Mutations in a minibinder against a Streptacidiphilus DUF952 domain-containing protein

Target, the DUF952 domain-containing protein from Streptacidiphilus: MLFHLTPLDAWLEHPDRPYTTPSLALEGFIHCSADEDQALEVANARFRAARGPLMVLLVDEGVLDPPVRWEEAKDGGTYPHVYGPVNRAAVVGMLEVRRDAEGRWASLAVWS

Starting binder: GELSPEEELLEEQRAFAKWHFKEFMEILKLPEGSKEYKEKMKAFKKIVKEKRKRFREKQEEIDRKAAQ

Backbone model:
């Protein structure tokens, strides 16, 4: 299971097309995280000032069309990178990232 | 307990996100080439486009009032 952070608005764009990010065009792959802890670190590093809902897409590698490569980042961590646009059917769940009282991204919430 | 305009918009976006995910996953279960898929996806796209525009407009209005 891969975790992918996206503003809600980006997920809502062009629902009849595979999901893309600016990083796919600029770097050649989509950034994902291995787990909640990596996702929260990225949320606070890259989405601190985000407005509106911040979501985690739960991506099933078994349904995903593009290849996944696990690559070392500058921080020494190993992160899954998706080398192509995400087919929408590969997204099997969605969580909302919630802020704590200090405004930091602190948890992932399921919808009931 | 009153919500600020920003908080109200956030709650609207959350409610829409829940509806969106449920509807979208049901559409994606349909055969992509089927008439039912195409009709439902076309209607769904219109709703999503309208809501995204409304959310953007509301955020712009909130920002404009806050700058006064």
């Amino acid at each position: 299971m891969l975790f992918h952070l996206t503003p809600l608005d980006a997920w809502l764009e062009h629902p009849d097309r595979p999901y893309t990010t600016p990083s796919l065009a600029l770097e050649g792959f989509i950034h994902c995280s291995a787990d909640e802890d990596q996702a929260l670190e990225v949320a606070n590093a890259r989405f601190r000032a985000a407005r509106g809902p911040l979501m985690v897409l739960l991506v099933d590698e078994g349904v995903l069309d593009p290849p996944v490569r696990w690559e070392e980042a500058k921080d020494g961590g190993t992160y899954p990178h998706v080398y192509g646009p995400v087919n929408r059917a590969a997204v099997v769940g969605m969580l909302e990232v919630r802020r704590d009282a200090e405004g930091r991204w602190a948890s992932l919430a399921v919808w009931s | 307990g009153e919500l600020s305009p920003e908080e109200e918009l956030l709650e609207e976006q959350r409610a829409f996100a829940k509806w969106h995910f449920k509807e979208f996953m049901e559409i994606l279960k349909l055969p992509e080439g089927s008439k039912e898929y195409k009709e439902k996806m076309k209607a769904f796209k219109k709703i999503v486009k309208e809501k995204r525009k409304r959310f953007r407009e509301k955020q712009e209005e909130i920002d404009r009032k806050a700058a006064q």

All structures were predicted, and each mutation's effect came from comparing computed interfaces rather than from measurement.

Round 1. L10W/D63P changed a residue in each of the binder's two helices. Leu10, in the first, lay against the target's Gly52 and Pro53, and Asp63, in the second, formed a salt bridge with target Arg51. The pair was predicted to diminish binding greatly, so the starting design remained the reference. No reliable complex emerged. Tryptophan may have been too bulky for this loop, while proline removed a charge and could have disrupted the helix.

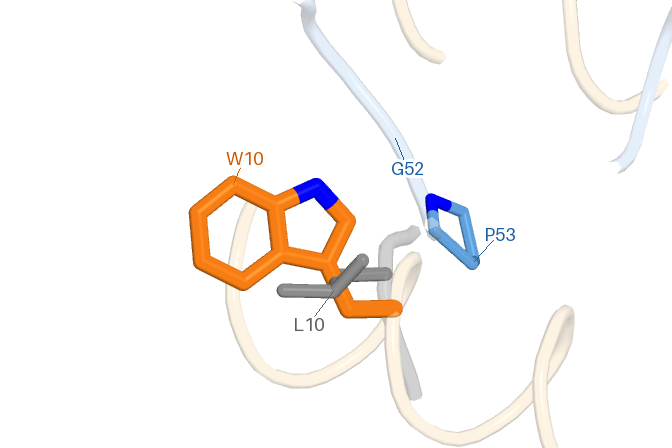
L10W beside target Gly52 and Pro53, with the old side chain gray, the new one orange and target residues blue. Each close-up shows one of several predicted models, with close polar atoms joined by dashes; the discussion ignores those that don't recur across predictions.

Round 2. F21R/K45R replaced binder Phe21, which rested on target Gly93, Met94 and Trp111, and binder Lys45, which touched target Pro15 and paired with Asp16. The calculation strongly disfavored the variant and could not place it with confidence. Since K45R preserved the charge, the likelier cause was exchanging an aromatic ring for a charged group on a largely nonpolar patch.

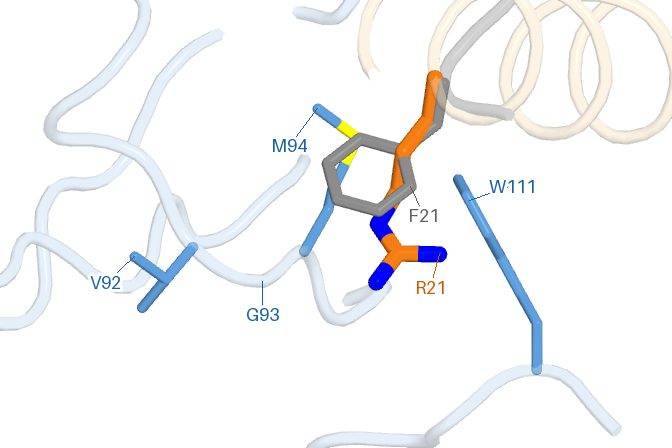
F21R, overlaid on the reference pose, with target Val92, Gly93, Met94 and Trp111.

Round 3. Q13M/R54E/R56A altered binder Gln13, which contacted target Pro53, and two binder arginines without lasting target contacts. Predicted binding fell sharply. Met13 still touched Pro53, and binder Lys18 gained a hydrogen bond to the backbone of target Ser112, so the contacts did not explain the decline.

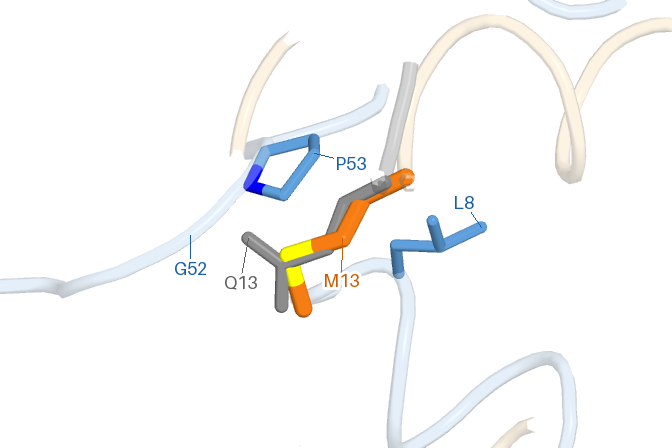
Q13M with target Leu8, Gly52 and Pro53.

Round 4. M25N/M41R exchanged two binder methionines, Met25 grazing target Val91 and Met41 lying against target Asp16. This combination was heavily disfavored, and its binding position was uncertain. Arginine might have been expected to suit a neighboring aspartate, but there was no dependable structure to show which mutation was responsible.

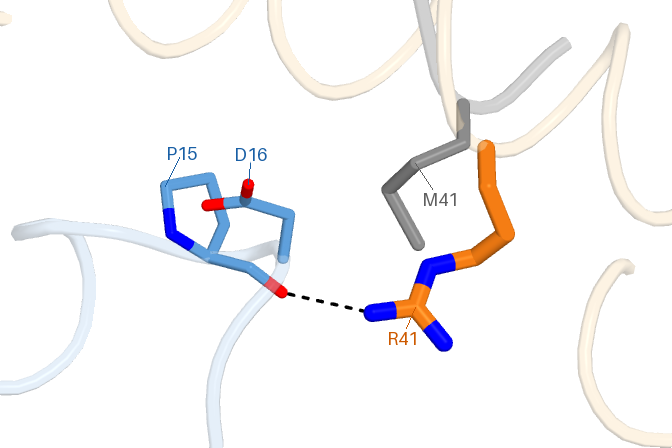
M41R near target Pro15 and Asp16.

Round 5. M25R/V48N/R52M revisited binder Met25 and changed two residues in the second helix. Val48 touched target Leu12, while Arg52 lay against target Leu12 and Glu13 and formed salt bridges with Asp9 and Glu13. The mutations were predicted to boost binding, and the variant became the reference. Arg25 hydrogen-bonded to the target backbone at Ala89 and Val91, Asn48 did so at Leu12, and Met52 covered Asp9, Leu12 and Glu13. Binder Phe21 also reached target Val91 and Val92, while binder Phe24 lost touch with target Trp11 and Pro15. Satisfying exposed backbone groups may have outweighed the lost salt bridges, though no mutation could be credited alone.

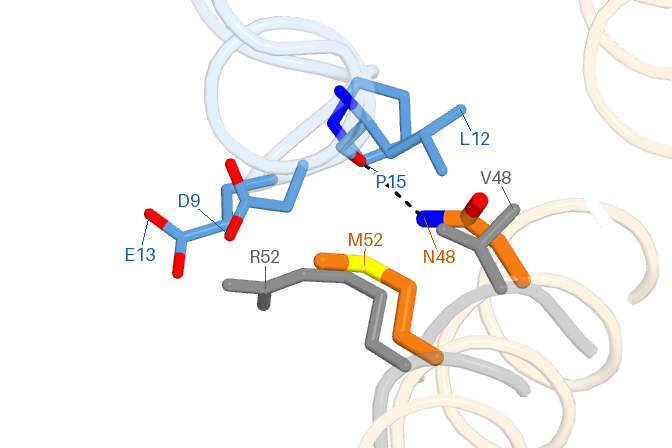
R52M and V48N with target Asp9, Leu12, Glu13 and Pro15.

Round 6. L28M/M52F replaced binder Leu28, which touched target Ala89, and the newly introduced Met52 over target Asp9, Leu12 and Glu13. The calculation disfavored this pair by a wide margin. Met28 kept the Ala89 contact, but Phe52 no longer reached Leu12, and a new hydrogen bond from binder His20 to target Trp11 did not compensate. A rigid ring probably followed the target helix less well than a flexible chain.

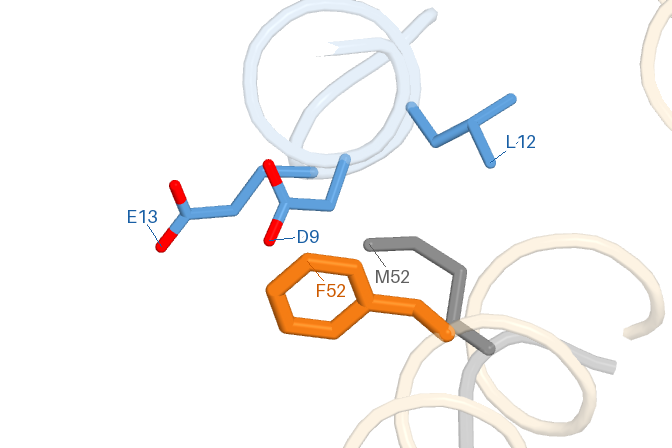
M52F with target Asp9, Leu12 and Glu13.

Round 7. R14E/A17Q reversed the charge of binder Arg14, which paired with target Glu96 while sitting near Arg98, and enlarged binder Ala17, which lay against target Leu8 and Trp111. A large loss of binding was predicted, with no trustworthy pose. Glu14 could have been repelled by Glu96, and glutamine may not have fitted where alanine had.

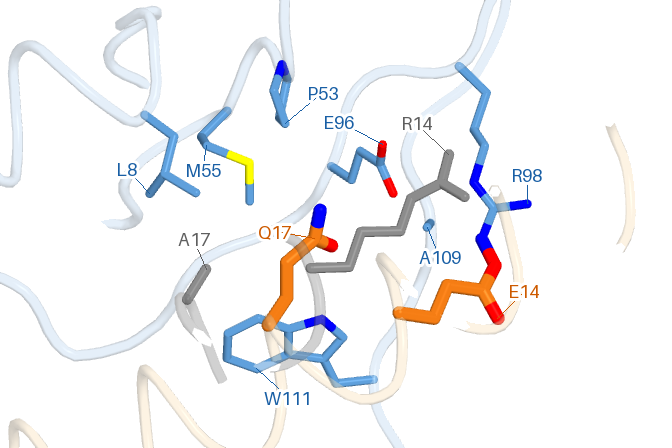
A17Q and R14E with target Leu8, Glu96, Arg98 and Trp111 among the surrounding residues.

Round 8. R14N/R25Y/D63Y removed three charges from the binder. Arg14 and Asp63 had paired with target Glu96 and Arg51, respectively, and Arg25 had bonded to the target backbone at Ala89 and Val91. The variant was strongly disfavored and had no well-defined position on the target. Giving up widely separated polar anchors together was a plausible cause.

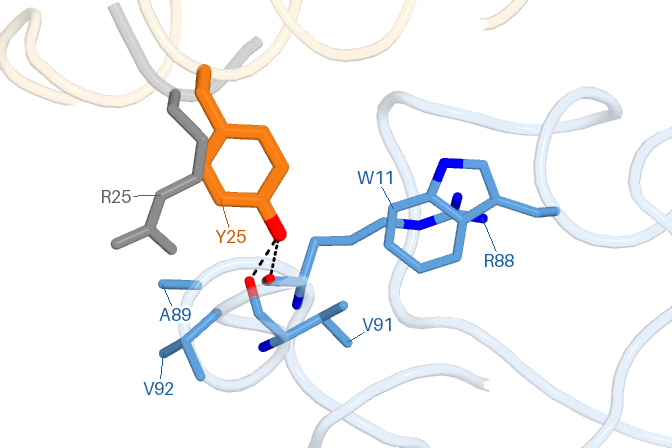
R25Y with target Trp11, Arg88, Ala89, Val91 and Val92.

Round 9. H20L/Q59E/D63S changed binder His20, which lay on target Trp11 and Leu12, and two binder residues facing target Arg51: Gln59, which brushed it, and Asp63, its salt-bridge partner. Together they were predicted to diminish binding severely. The complex could not be modelled reliably. Moving the negative charge to position 59 evidently did not rescue the variant, although the loss of histidine could equally have been the problem.

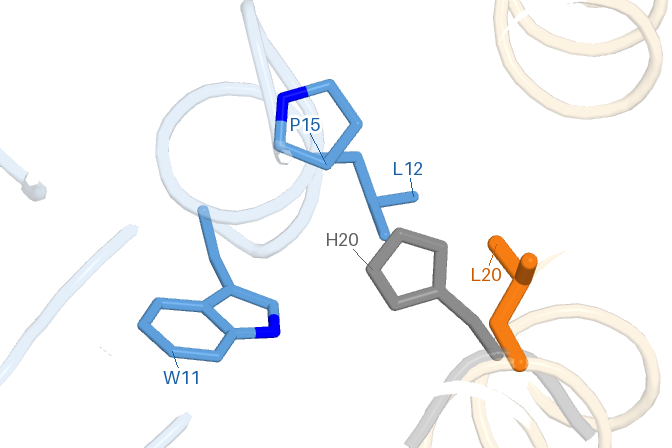
H20L with target Trp11, Leu12 and Pro15.

Round 10. R14Y/F24K/N48M replaced binder Arg14, paired with target Glu96, binder Phe24, against target Arg88, and binder Asn48, bonded to the backbone of target Leu12. The calculation came out strongly against them. Yet Tyr14 spread over target Pro53, Met55, Glu96 and Arg98 and bonded to the Val97 backbone, Lys24 bonded to the target's Pro15 backbone, and Met48 touched Leu12 and Pro15. The cost probably lay in placing Lys24 near the like-charged Arg88 and in losing the Glu96 salt bridge and the backbone bonds of binder residues 25 and 48.

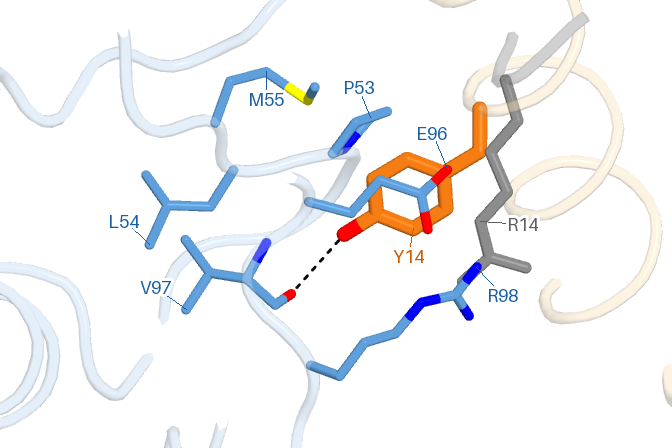
R14Y with target Pro53, Met55, Glu96, Val97 and Arg98.

Round 11. A17G/F24G removed two side chains from the binder's first helix, Ala17 against target Leu8 and Trp111, and Phe24 against target Arg88. The calculation favored the pair, which joined the round 5 mutations in a new reference. Gly17 only skimmed target Leu8, Leu12 and Trp111, and Gly24 had no persistent contact. However, binder His20 gained a hydrogen bond to the Leu12 backbone, binder Phe21 reached target Trp11, and binder Leu10 regained target Gly52. Binder Arg25 kept its bond to target Val91 but lost that to Ala89. Glycine usually destabilizes helices, but here the reduced bulk may have let neighboring residues settle more closely.

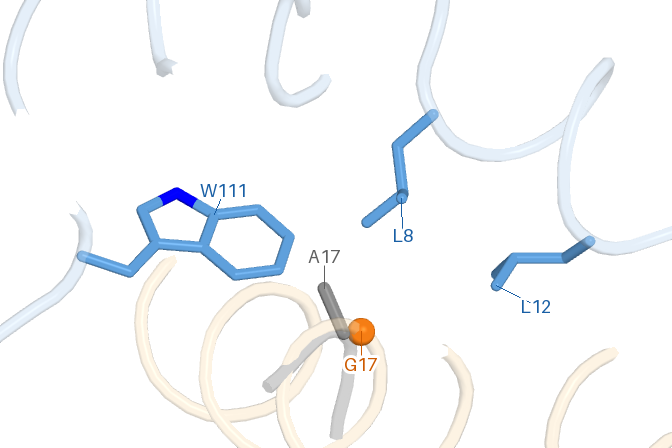
A17G with target Leu8, Leu12 and Trp111.

Round 12. M52K/Q59Y changed binder Met52, over target Asp9, Leu12 and Glu13, and binder Gln59, against target Arg51. Predicted binding was essentially unchanged, and the reference was kept. Lys52 formed salt bridges with Asp9 and Glu13 while still touching Leu12, and Tyr59 added a hydrogen bond to the target's Gly52 backbone. Binder Glu6 paired with Arg51, but binder His20 lost its backbone bond. The gains and losses apparently balanced.

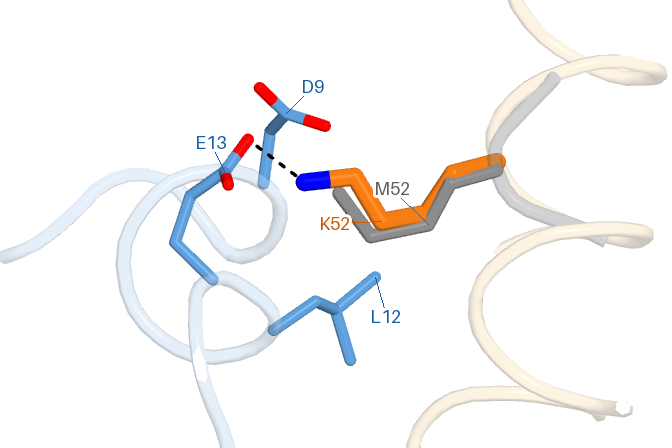
M52K with target Asp9, Leu12 and Glu13.

Round 13. H20L/N48Y/D63W replaced binder His20 and Asn48, both hydrogen-bonded to the backbone of target Leu12, along with binder Asp63, the partner of target Arg51. Binding was predicted to drop steeply, and no convincing pose was found. Leucine's side chain cannot donate a hydrogen bond, and tyrosine was probably too long to stand in for asparagine. Tryptophan also gave up the charge that complemented Arg51.

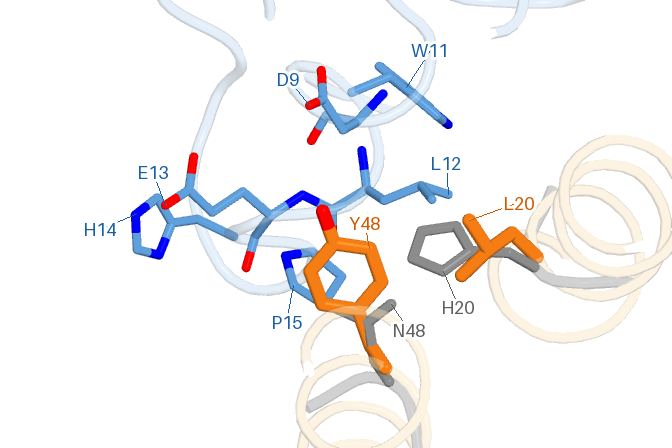
N48Y and H20L, overlaid on the reference pose, with target residues including Trp11, Leu12, Glu13 and Pro15.

Round 14. K18R/M52R substituted arginine for binder Lys18, which lay on target Trp111, and for binder Met52, over target Asp9, Leu12 and Glu13. The calculation showed no real preference, so the reference stood. Arg18 still touched Trp111, and Arg52 paired with Asp9 while contacting Leu12 and Glu13, though binder His20 again lost its backbone bond. With round 12, this suggested that position 52 accepted long, flexible side chains whether charged or neutral, and that R52M had perhaps contributed little in round 5.

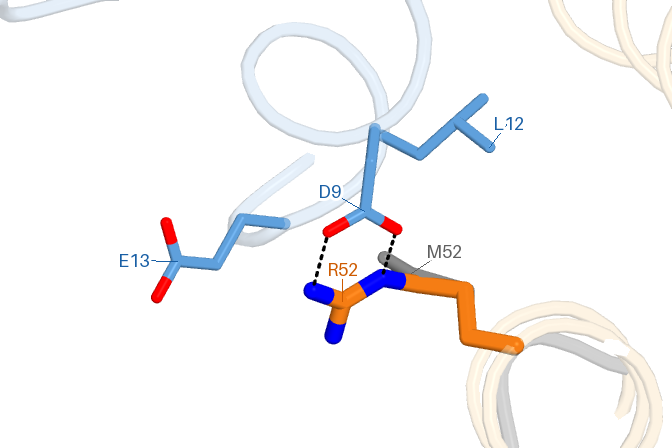
M52R with target Asp9, Leu12 and Glu13.

Round 15. G17M/R25M put methionine in place of binder Gly17, close to target Leu8, Leu12 and Trp111, and binder Arg25, bonded to the backbone of target Val91. This was predicted to diminish binding substantially. Met17 contacted target Leu8, Trp11, Met94 and Trp111, whereas Met25 made only glancing contacts and no hydrogen bond. Binder Leu10 lost target Gly52, binder Arg14 stopped lying against target Glu96, and binder His20 lost its backbone bond. Despite its nonpolar surroundings, Met17 may have propped the helix away from the target.

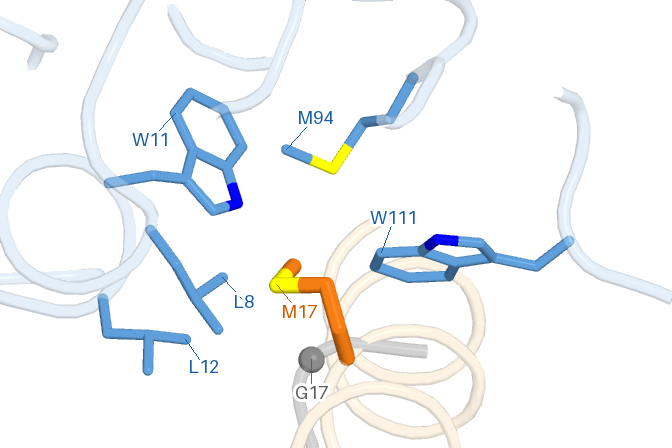
G17M with target Leu8, Trp11, Leu12, Met94 and Trp111.

Round 16. H20V/R25V/L28S shortened three binder side chains. His20 and Arg25 had bonded to the target backbone at Leu12 and Val91, and Leu28 had rested on target Arg88 and Ala89. The variant was heavily disfavored. Val20 still touched Leu12, but Val25 and Ser28 had no stable contacts. Binder Asn48 also lost its backbone bond, and binder Phe21 lost target Trp11. The shorter residues seemed unable to hold this end of the helix in place.

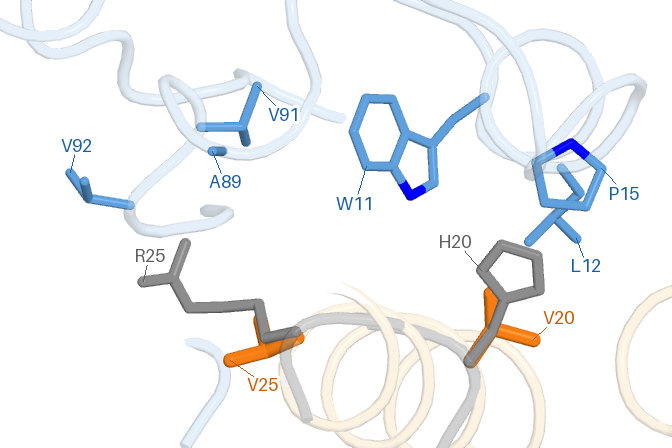
H20V and R25V with target Trp11, Leu12, Pro15, Ala89, Val91 and Val92.

Round 17. R14H/M52W introduced rings at binder Arg14, the partner of target Glu96, and binder Met52, over target Asp9, Leu12 and Glu13. A major decline in binding was predicted. His14 touched target Pro53 and Glu96 and hydrogen-bonded to Trp111, but formed no salt bridge. Trp52 missed Glu13, and binder His20 lost its backbone bond. As with phenylalanine in round 6, an aromatic residue at 52 appeared to fit the target helix incompletely, though R14H may have shared the cost.

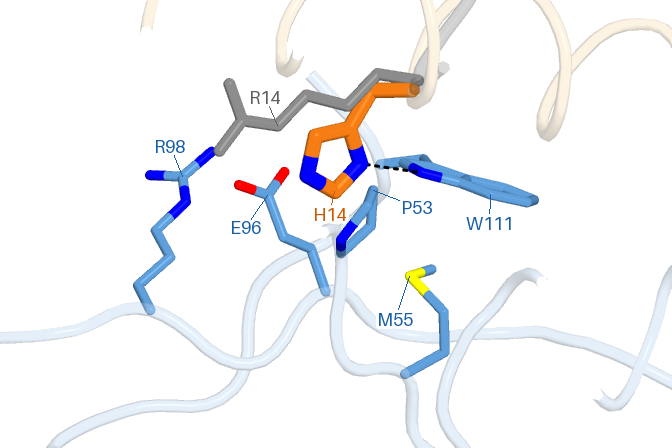
R14H with target Pro53, Met55, Glu96, Arg98 and Trp111.

Round 18. H20W/F44L enlarged binder His20, which touched target Leu12 and bonded to its backbone, and trimmed binder Phe44, which lay on target Pro15. The calculation strongly disfavored the result. Trp20 contacted target Trp11, Leu12 and Pro15 without making the hydrogen bond, and Leu44 fell out of regular contact. Binder Phe21 lost Trp11, and binder Met52 lost target Glu13. The larger ring may have displaced its neighbors, echoing the suggestion of crowding from round 11.

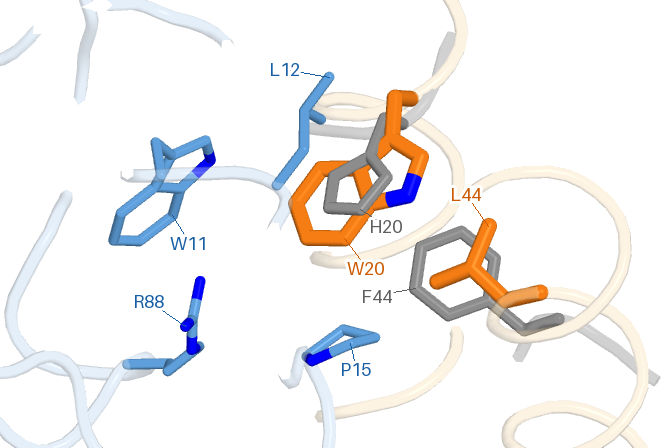
H20W and F44L with target Trp11, Leu12, Pro15 and Arg88.

Round 19. Q13I/R14V/F44I placed branched nonpolar residues at binder Gln13, Arg14 and Phe44, which contacted target Pro53, Glu96 and Pro15, respectively. These mutations were predicted to diminish binding, though less severely than the other disfavored sets. Ile13 and Ile44 kept their predecessors' contacts, and Val14 touched target Pro53, Glu96 and Trp111. Nonpolar contact and a salt bridge from binder Glu6 to target Arg51 may have partly offset the loss of the Glu96 pairing and the backbone bond of binder His20.

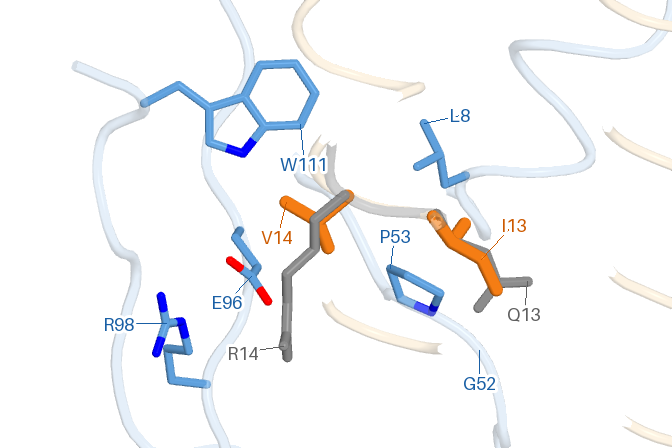
R14V and Q13I with target Leu8, Gly52, Pro53, Glu96, Arg98 and Trp111.

The best design was the round 11 reference, carrying A17G/F24G/M25R/V48N/R52M. The calculation favored it strongly over the starting binder and modelled its interface with confidence.

Final binder: GELSPEEELLEEQRAFGKWHFKEGREILKLPEGSKEYKEKMKAFKKINKEKMKRFREKQEEIDRKAAQ

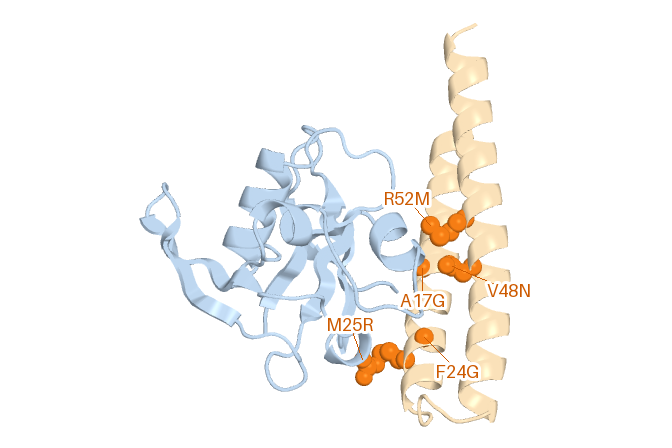
The final complex, with the target pale blue, the binder pale orange and side chains that differ from the start shown as orange spheres.

For this target, the predictions favored a close-lying first helix supported by hydrogen bonds to the target backbone. Binder Phe21 covered target Trp11 and the stretch from Val91 to Met94, with small residues at binder positions 17 and 24 apparently leaving it room. Binder His20 and Asn48 bonded to the backbone of target Leu12, and binder Arg25 to that of Val91, so these sites seemed to need hydrogen-bond donors of the right length.

Around this center, the favored design kept binder Arg14, Lys45 and Asp63 opposite target Glu96, Asp16 and Arg51. Nonpolar binder residues supplied further contact: Leu10 on target Gly52 and Pro53, Phe16 on Leu12, Leu28 on Arg88 and Ala89, and Met41 and Phe44 on Pro15. Binder position 52 suited a long, flexible chain, whether methionine, lysine or arginine.

The predictions argued against large side chains at binder position 17, aromatic rings at 52, a positive charge at 21 or 24, and replacing His20, Arg25 or the salt-bridging Arg14 and Asp63, even when the substitute touched more of the target. Because every round combined mutations, these preferences remained inferences about individual positions.